Mutating an antibody Fv against a copper chaperone

The antibody covers a surface of the Alsobacter soli copper chaperone made of strands, their adjoining loops and part of a helix. Acidic side chains and arginines lie there among small hydrophobic residues. All structures and binding outcomes here come from computed models of the complex, not from measurements.

The target sequence, which may be one domain of the protein, is: MRAYDLGPTGDRRGEKALEDALRASLPGDVPVGIDLQHGEVRVGSDADPQVLVFAIESAGYPVTSVEEIRS

The starting antibody is: VH: QVQLQQPGTELVNPGASLKMSCKTSGYTFTRHRMHWVKQTPGQGLEWIGAIRPYDGTTSYSQKFKGKATLTTDTSSSTAYMQLSSLTSEDSAVYYCARKKLPGLAYWGQGTSVTVSS VL: QIVLTQSPSSLAVSVGEKVTLSCKSSQSLSYSFGPYNYLAWYQQKSGRSPKLLLHWASIRASGVPDRFTGSGSGTDFTLTISSVKAEDLAVYYCQQTLDGDLTFGGGTKLEIK

Predicted complex (target, then binder):
Amino acid sequence: MRAYDLGPTGDRRGEKALEDALRASLPGDVPVGIDLQHGEVRVGSDADPQVLVFAIESAGYPVTSVEEIRS
Amino acid sequence: QVQLQQPGTELVNPGASLKMSCKTSGYTFTRHRMHWVKQTPGQGLEWIGAIRPYDGTTSYSQKFKGKATLTTDTSSSTAYMQLSSLTSEDSAVYYCARKKLPGLAYWGQGTSVTVSS
Amino acid sequence: QIVLTQSPSSLAVSVGEKVTLSCKSSQSLSYSFGPYNYLAWYQQKSGRSPKLLLHWASIRASGVPDRFTGSGSGTDFTLTISSVKAEDLAVYYCQQTLDGDLTFGGGTKLEIK
């Protein structure tokens, strides 16, 4: 599992747009968690981090770090 | 600007515990994990673990489970690492570090720990 | 656990020479057939903290001169310094960023003749 830490600035298009961008880059059964209050997106399994960084930033959320989390 | 401030030197007795600090500024402390890294002379770098400040969630390298304990104080934007049951093998430089993207881009200056024999 | 093996353990070169440093991983650091590799490179000068040079094998961190380039894929990675400067005296470390146990290579010491 990976966590994507979001910067406090950017062209924020809302949680719906962020979710849509992530789903377009993922198989339908990959777990996705969005916590905008704490500025974190969690994505399960073998999702490619560089693809997801592009997707998240395209939704207007700068990615400041990517964390590898053991489940 | 992101700054991670660590005490420079700690001299400790064998068998004691040591709690060292990493005081942060220039970013939102609760939004980023803090990583800790050990460096022994000539041995290179070893990852110890990481902590997420807002909920205290930790992860540890298997080697350091039972040796290191990571905590934070969000009111002072400070991360802590406690080392227990110190031996000469714990003599090292200990860094706190924060990621930018997947790499550790921000480092403290390191705390040099000497465990006297 | 992913093990990174760096070679050589040390080398000495003259200013202006090209330097190639190796990092080999016990496991692939890419997704199958993916172009992206999850390796970082650091420079550490004596008495200083490590400095991030590259992430994702080949992407330079902010402020890193373009004489530092990273290449390789899967298990075999290279840091190249195209024309060494005296200020490049340091130990260079690779680090895998694929697995949650962020392991480092043993380092390569670069000396300037």
């Amino acid at each position: 599992m990976r966590a994507y830490d979001l910067g406090p600035t950017g062209d924020r298009r809302g949680e719906k747009a962020l979710e849509d961008a992530l789903r377009a880059s993922l198989p339908g059964d990959v777990p996705v968690g969005i916590d905008l209050q704490h500025g974190e997106v969690r994505v399960g399994s073998d999702a490619d981090p560089q693809v997801l960084v592009f997707a998240i930033e395209s939704a207007g959320y700068p990615v400041t770090s990517v964390e590898e989390i053991r489940s | 600007q992101v700054q991670l401030q660590q005490p420079g030197t700690e001299l400790v007795n064998p068998g004691a515990s040591l709690k060292m600090s990493c005081k942060t500024s220039g970013y939102t402390f609760t939004r980023h994990r803090m990583h800790w890294v050990k460096q022994t002379p000539g041995q290179g770098l070893e990852w110890i673990g990481a902590i997420r400040p807002y909920d205290g969630t930790t992860s540890y390298s298997q080697k350091f489970k039972g040796k290191a304990t990571l905590t934070t104080d969000t009111s002072s934007s400070t991360a802590y690492m406690q080392l227990s049951s110190l031996t000469s093998e714990d003599s090292a430089v200990y860094y706190c570090a924060r990621k930018k993207l997947p790499g550790l881009a921000y480092w403290g200056q390191g705390t040099s720990v000497t465990v006297s024999s | 656990q992913i093990v990174l093996t760096q070679s050589p353990s040390s080398l000495a070169v003259s200013v202006g020479e090209k330097v190639t440093l190796s990092c080999k991983s016990s496991q692939s650091l890419s997704y199958s057939f993916g172009p992206y590799n999850y390796l970082a490179w650091y420079q550490q000068k004596s008495g200083r903290s490590p400095k991030l040079l590259l992430h994702w094998a080949s992407i330079r961190a902010s402020g890193v001169p373009d004489r530092f380039t990273g290449s390789g894929s899967g298990t075999d990675f290279t840091l190249t310094i195209s024309s060494v400067k005296a200020e490049d005296l340091a130990v260079y470390y690779c680090q895998q960023t694929l697995d949650g146990d962020l392991t480092f290579g043993g380092g390569t010491k670069l000396e300037i003749k």

Residues are numbered sequentially along each chain, not by an antibody scheme. Binder residues are labeled heavy or light. Each round is compared with the parent sequence, the best design up to that point.

Round 1 tries heavy Y54N/L101W. Heavy Y54 rests against target H38, while heavy L101, in CDR-H3, packs on target V63 and pairs its backbone with target T64 and V66. The variant is predicted to bind far worse, and its model has no reliable binding mode. Tryptophan may crowd the backbone pairing, though the loss of the tyrosine ring could also contribute.

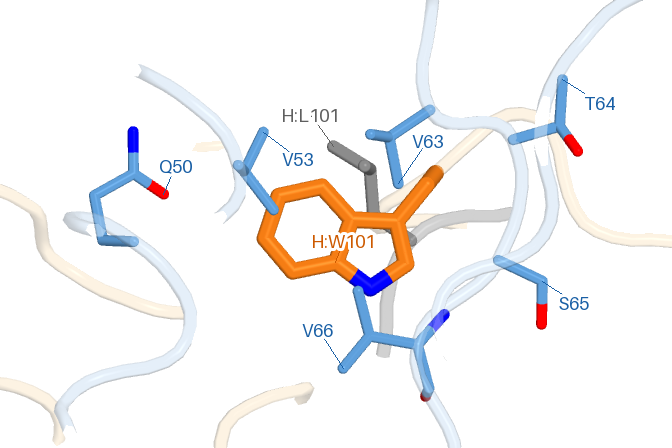
Heavy L101W near target V63, T64 and V66, with the old side chain gray, the new one orange and target residues blue. In every panel, a dashed line is a polar contact in that particular model; only those that persist from model to model count as bonds in the text.

Round 2 makes heavy R31Y/L101G. Heavy R31 hydrogen bonds to the backbone of target L6 and lies against target H38, and heavy L101 again holds the V63 to V66 stretch. The calculation strongly disfavors the pair and cannot place the antibody with confidence. Glycine removes the leucine's packing and may loosen the loop, but the two effects are not separated.

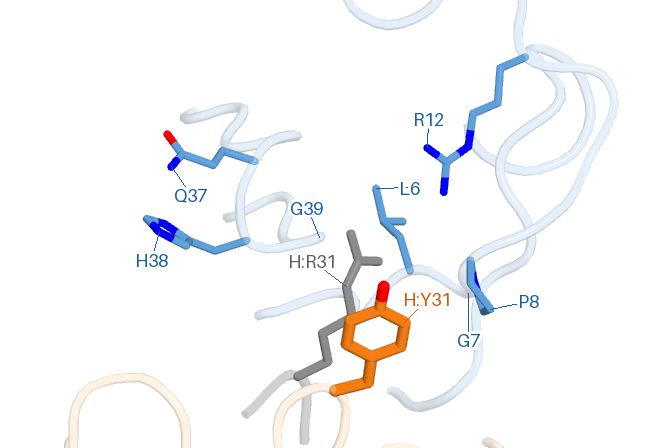
Heavy R31Y beside target L6, R12 and H38.

Round 3 tests heavy R33A alone. This CDR-H1 arginine forms a salt bridge with target E40 and packs on target E67 and I69, close to the like charge of target R42. The mutation is predicted to impair binding severely, leaving the pose uncertain. Alanine offers neither charge nor reach, so the arginine's attractions probably outweigh any repulsion from R42.

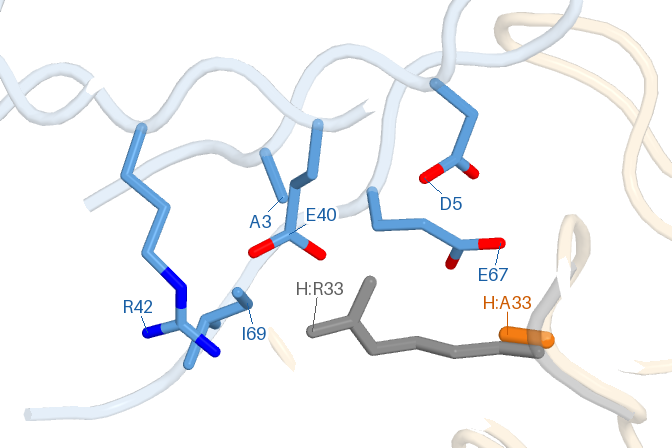
Heavy R33A, overlaid on the parent's pose, with target E40, R42, E67 and I69.

Round 4 turns to light Y36S/G100L. Light Y36, in CDR-L1, leans on target D48 and Q50, and light G100, in CDR-L3, only grazes target E68 and R70. This variant is predicted to bind better and becomes the parent sequence. The serine hydrogen bonds to D48 and Q50 and sits against target P49, while the leucine packs on E68 and R70. A small hydroxyl group seems to suit the polar turn, and leucine can cover the nonpolar stems of long charged side chains. Either may account for the gain.

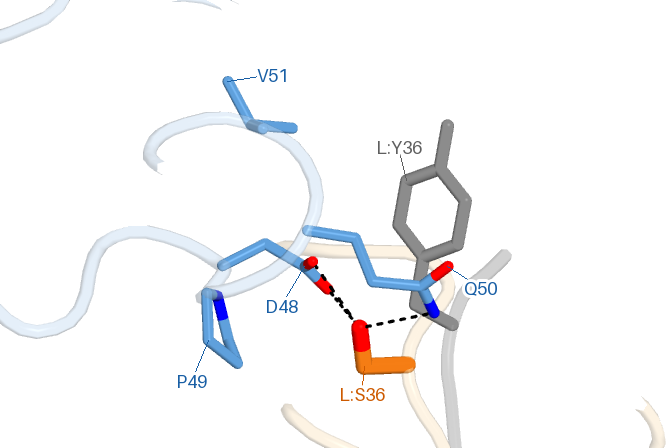
Light Y36S with target D48, P49 and Q50.

Round 5 combines heavy L101G with light D99N. The leucine still grips target V63, T64 and V66, whereas the aspartate now just brushes target E68. Predicted binding is much worse, with no dependable pose. Heavy L101G is common to this round and round 2, which makes it the likelier cause.

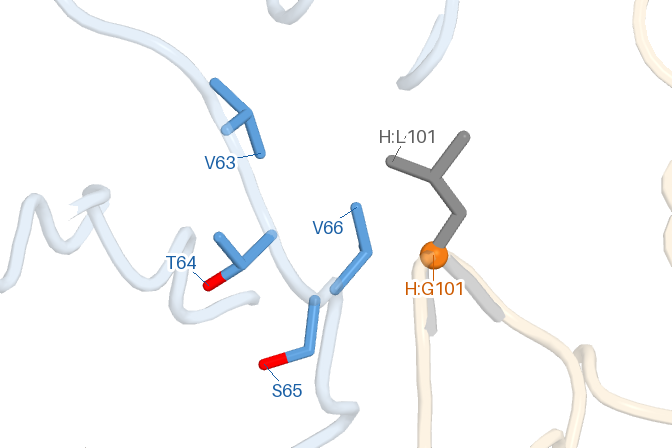
Heavy L101G, overlaid on the parent's pose, beside target V63 to V66.

Round 6 introduces light Y38D. The tyrosine hydrogen bonds to target R2 and packs on both R2 and target P49. The mutation is strongly disfavored by the calculation, and the complex is no longer confidently modeled. Aspartate could in principle pair with R2, but in this parent that apparently does not make up for the ring.

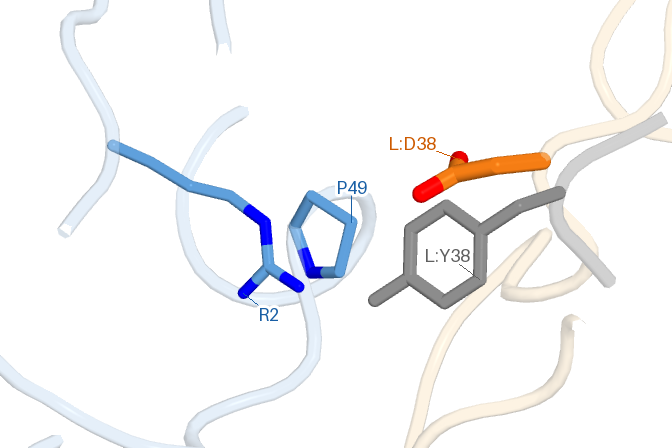
Light Y38D, overlaid on the parent's pose, with target R2 and P49.

Round 7 pairs heavy R33K with light P35R. Heavy R33 now bridges target D5 as well as E40, and light P35 scarcely reaches target D48. The variant is predicted to bind far worse and has no clear docking position. Lysine keeps the charge but lacks arginine's broad, forked tip, which may be needed to span those acids. Replacing the proline could also disturb CDR-L1.

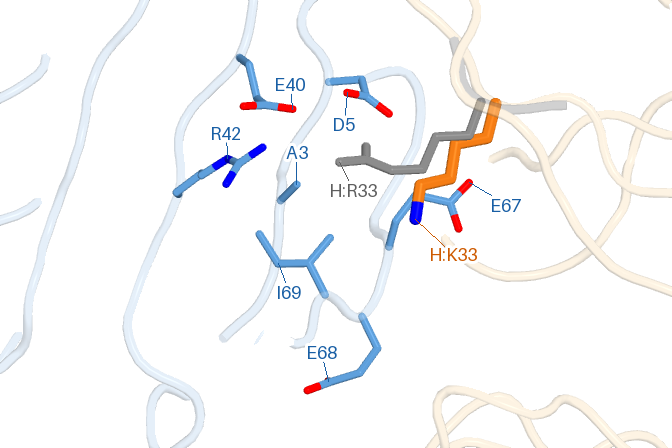
Heavy R33K among target D5, E40, R42 and E67.

Round 8 makes light S36Y/L100K. The serine hydrogen bonds to target D48 and Q50, and the leucine lies on target E68 and R70. Together the mutations are predicted to impair binding sharply, and no trustworthy pose emerges. Tyrosine presumably gives up the serine's close polar fit, while lysine brings a positive charge toward R70.

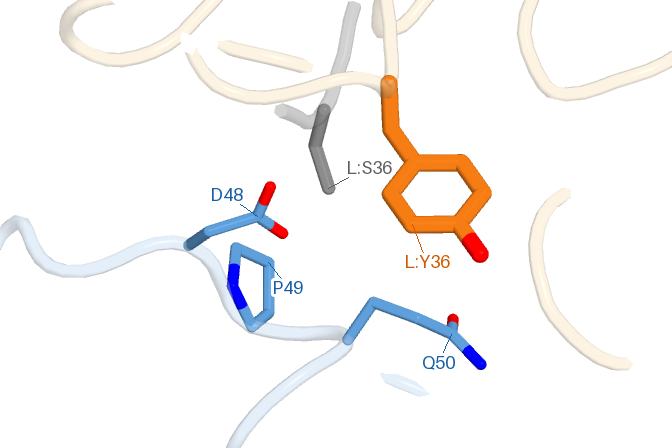
Light S36Y at target D48, P49 and Q50.

Round 9 tests heavy R31H, replacing the arginine that hydrogen bonds to the backbone of target L6. Predicted binding is about the same, and the parent sequence stays. Histidine drops that bond and packs on target H38, while neighboring heavy H32 shifts its hydrogen bond from target S65 to T64. The bond to L6 appears dispensable.

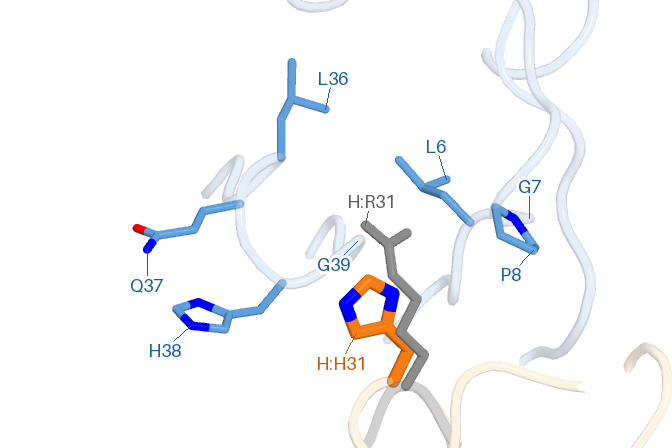
Heavy R31H near target L6 and H38.

Round 10 tries light F33N/I59F. Neither original residue has a steady contact with the target. The calculation favors the pair, which is carried forward. Light F59, in CDR-L2, now packs on target Q50, and the backbone of light T97 gains a hydrogen bond to target R2. Light N33 still makes no lasting contact. The larger ring plausibly extends the cover over the helix, although an indirect effect of the asparagine on CDR-L1 is also possible.

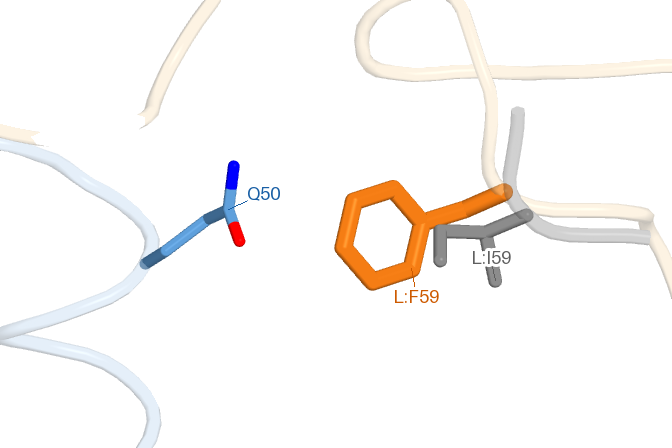
Light I59F next to target Q50.

Round 11 applies light Y38D to this new parent, where the tyrosine packs on target R2 and P49. The variant is predicted to bind far better and becomes the parent sequence. Light D38 forms a salt bridge with R2. Light Y31 adds a hydrogen bond to R2 and packing on P49, while releasing the backbone of target D46 and A47, and light S36 reaches the backbone of target Q50. Charge pairing is the likely benefit, with Y31 taking over the packing on P49. Yet the same mutation was strongly disfavored in round 6. Only light F33N/I59F separates the two backgrounds, and the contacts do not explain the reversal.

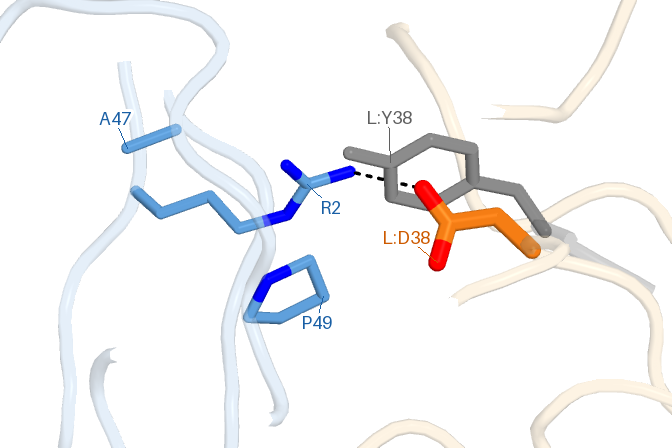
Light Y38D with target R2, A47 and P49.

Round 12 combines heavy P102S with light D38Y. The proline is in marginal contact with target V66, and the aspartate is paired with target R2. This variant is predicted to bind worse. The serine stays as peripheral as the proline, while the tyrosine returns to packing on R2 and P49, and the contacts just gained by light Y31 and S36 disappear. Losing the salt bridge and its surrounding network is the probable cost.

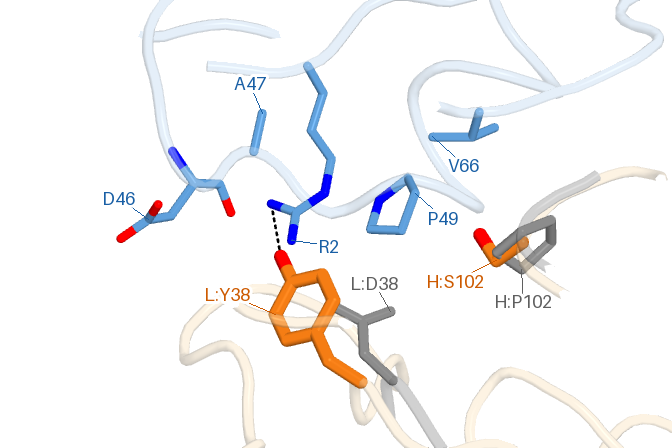
Light D38Y and heavy P102S with target R2, P49 and V66.

Round 13 makes heavy R33S with light Y31H. Heavy R33 bridges target D5 and E40, while light Y31 hydrogen bonds to target R2 and lies along target D46 to P49. The calculation disfavors the pair by a wide margin and finds no convincing pose. Given round 3, removing the arginine could be enough, so little can be concluded about the histidine.

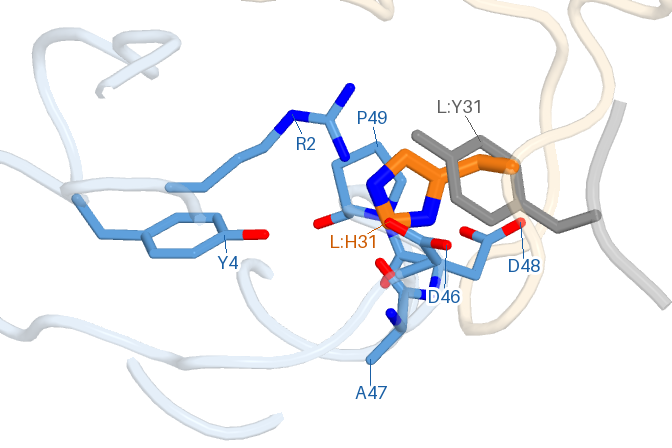
Light Y31H, overlaid on the parent's pose, with target R2 and D46 to P49.

Round 14 tries heavy R31V with light L98F. Heavy R31 by now only skims target D5, L6 and the L36 to G39 stretch, and light L98 hydrogen bonds to target R2 through its backbone. Predicted binding is essentially unchanged, so neither is kept. Valine stays at the fringe, and phenylalanine preserves the bond to R2, as expected for a contact that needs no particular side chain.

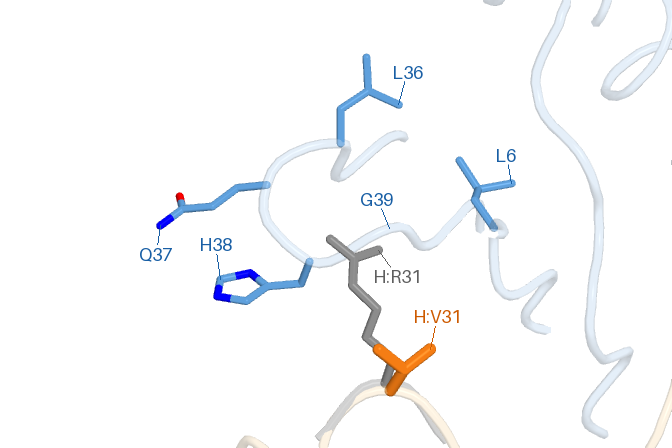
Heavy R31V near target L6 and L36 to G39.

Round 15 tests light F59V/L100I. The phenylalanine rests on target Q50, and the leucine on target E68, I69 and R70. The calculation finds little difference, and the parent sequence stands. Isoleucine covers the same residues, valine nearly loses touch with Q50, and heavy K99 regains a salt bridge with target E67. Unless these changes offset one another, the ring at light 59 is not essential, which cautions against crediting it alone for round 10.

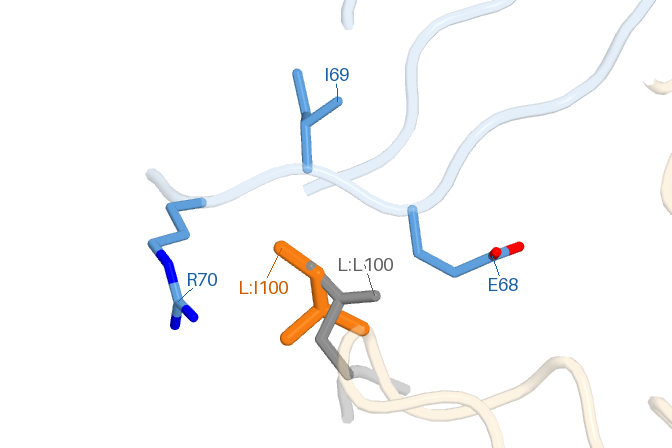
Light L100I against target E68, I69 and R70.

Round 16 makes heavy R52I/K100L. Heavy R52, in CDR-H2, forms a salt bridge with target E40 near R42, and heavy K100 hardly meets target T64. The variant is predicted to bind much worse. The new leucine packs on T64, but isoleucine loses E40 and only grazes R42. Heavy L101 also loses its backbone pairing with target V66, and heavy K99 trades target E68 for E67. The missing salt bridge and a shifted CDR-H3 are both plausible causes.

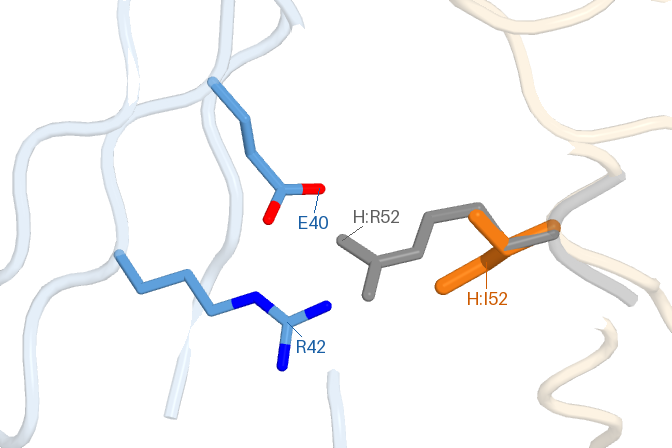
Heavy R52I with target E40 and R42.

Round 17 pairs heavy Y54Q with light L98E. The tyrosine packs on and hydrogen bonds to target H38, and the leucine's backbone bonds to target R2. The pair is predicted to bind about as well as the parent and is not adopted. Glutamine reproduces both interactions with H38, suggesting that an aromatic ring is optional there. Glutamate keeps the backbone bond but forms no salt bridge with R2, so placing an acid nearby is apparently not enough.

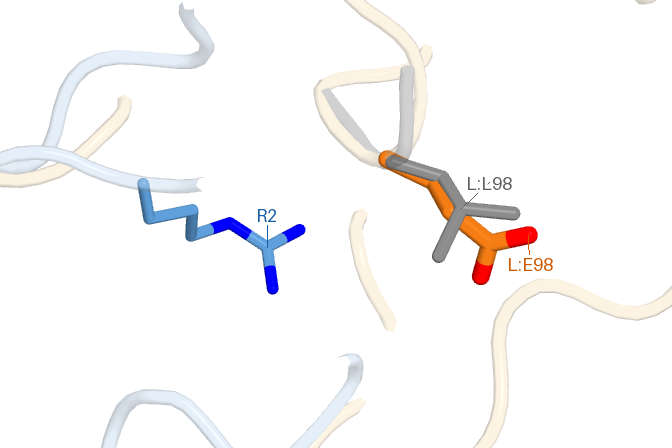
Light L98E beside target R2.

Round 18 combines heavy L101I with light L100K. The heavy leucine engages target V63, T64 and V66, and the light leucine covers target E68 to R70. The mutations are predicted to impair binding. Both new residues keep those contacts, but the backbone of heavy Y60 loses its hydrogen bond to R70, and light L102 comes away from E68. These losses lie around the lysine's site, pointing tentatively to its charge, although the branched isoleucine may contribute.

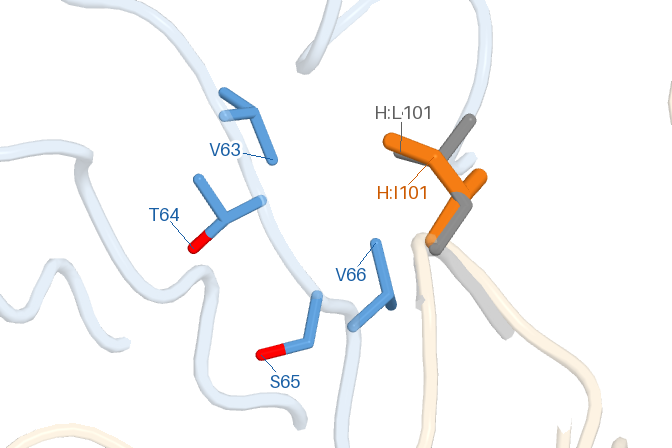
Heavy L101I alongside target V63 to V66.

The best design overall is that of round 11, carrying light F33N/Y36S/Y38D/I59F/G100L and an unchanged heavy chain. It is predicted to bind far better than the starting antibody, with a confidently modeled interface.

Its sequence is: VH: QVQLQQPGTELVNPGASLKMSCKTSGYTFTRHRMHWVKQTPGQGLEWIGAIRPYDGTTSYSQKFKGKATLTTDTSSSTAYMQLSSLTSEDSAVYYCARKKLPGLAYWGQGTSVTVSS VL: QIVLTQSPSSLAVSVGEKVTLSCKSSQSLSYSNGPSNDLAWYQQKSGRSPKLLLHWASFRASGVPDRFTGSGSGTDFTLTISSVKAEDLAVYYCQQTLDLDLTFGGGTKLEIK

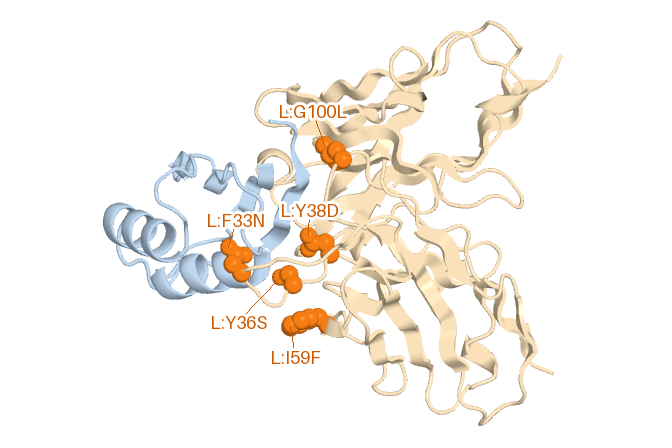
The final complex, with the target pale blue, the binder pale orange and the mutated side chains as orange spheres.

The predictions favor a binder that matches this target's charges and packs closely along its exposed strand. On the heavy chain, they favor arginines at 33 and 52 facing the acidic patch around target E40, with the firmest evidence for 33. They also favor leucine at heavy 101, where the backbone pairs with target T64 and V66. On the light chain, they favor a small polar serine at 36 against target D48 to Q50, and leucine or isoleucine at 100 over target E68 to R70. Aspartate at light 38, supported by light Y31, suits target R2, but is favored only with light F33N/I59F present.

Heavy 31 and light 98 appear tolerant, and heavy 54 accepts glutamine. The changes to avoid, mostly judged from paired mutations, are replacing either of those heavy arginines, putting glycine or tryptophan at heavy 101, and putting lysine at light 100.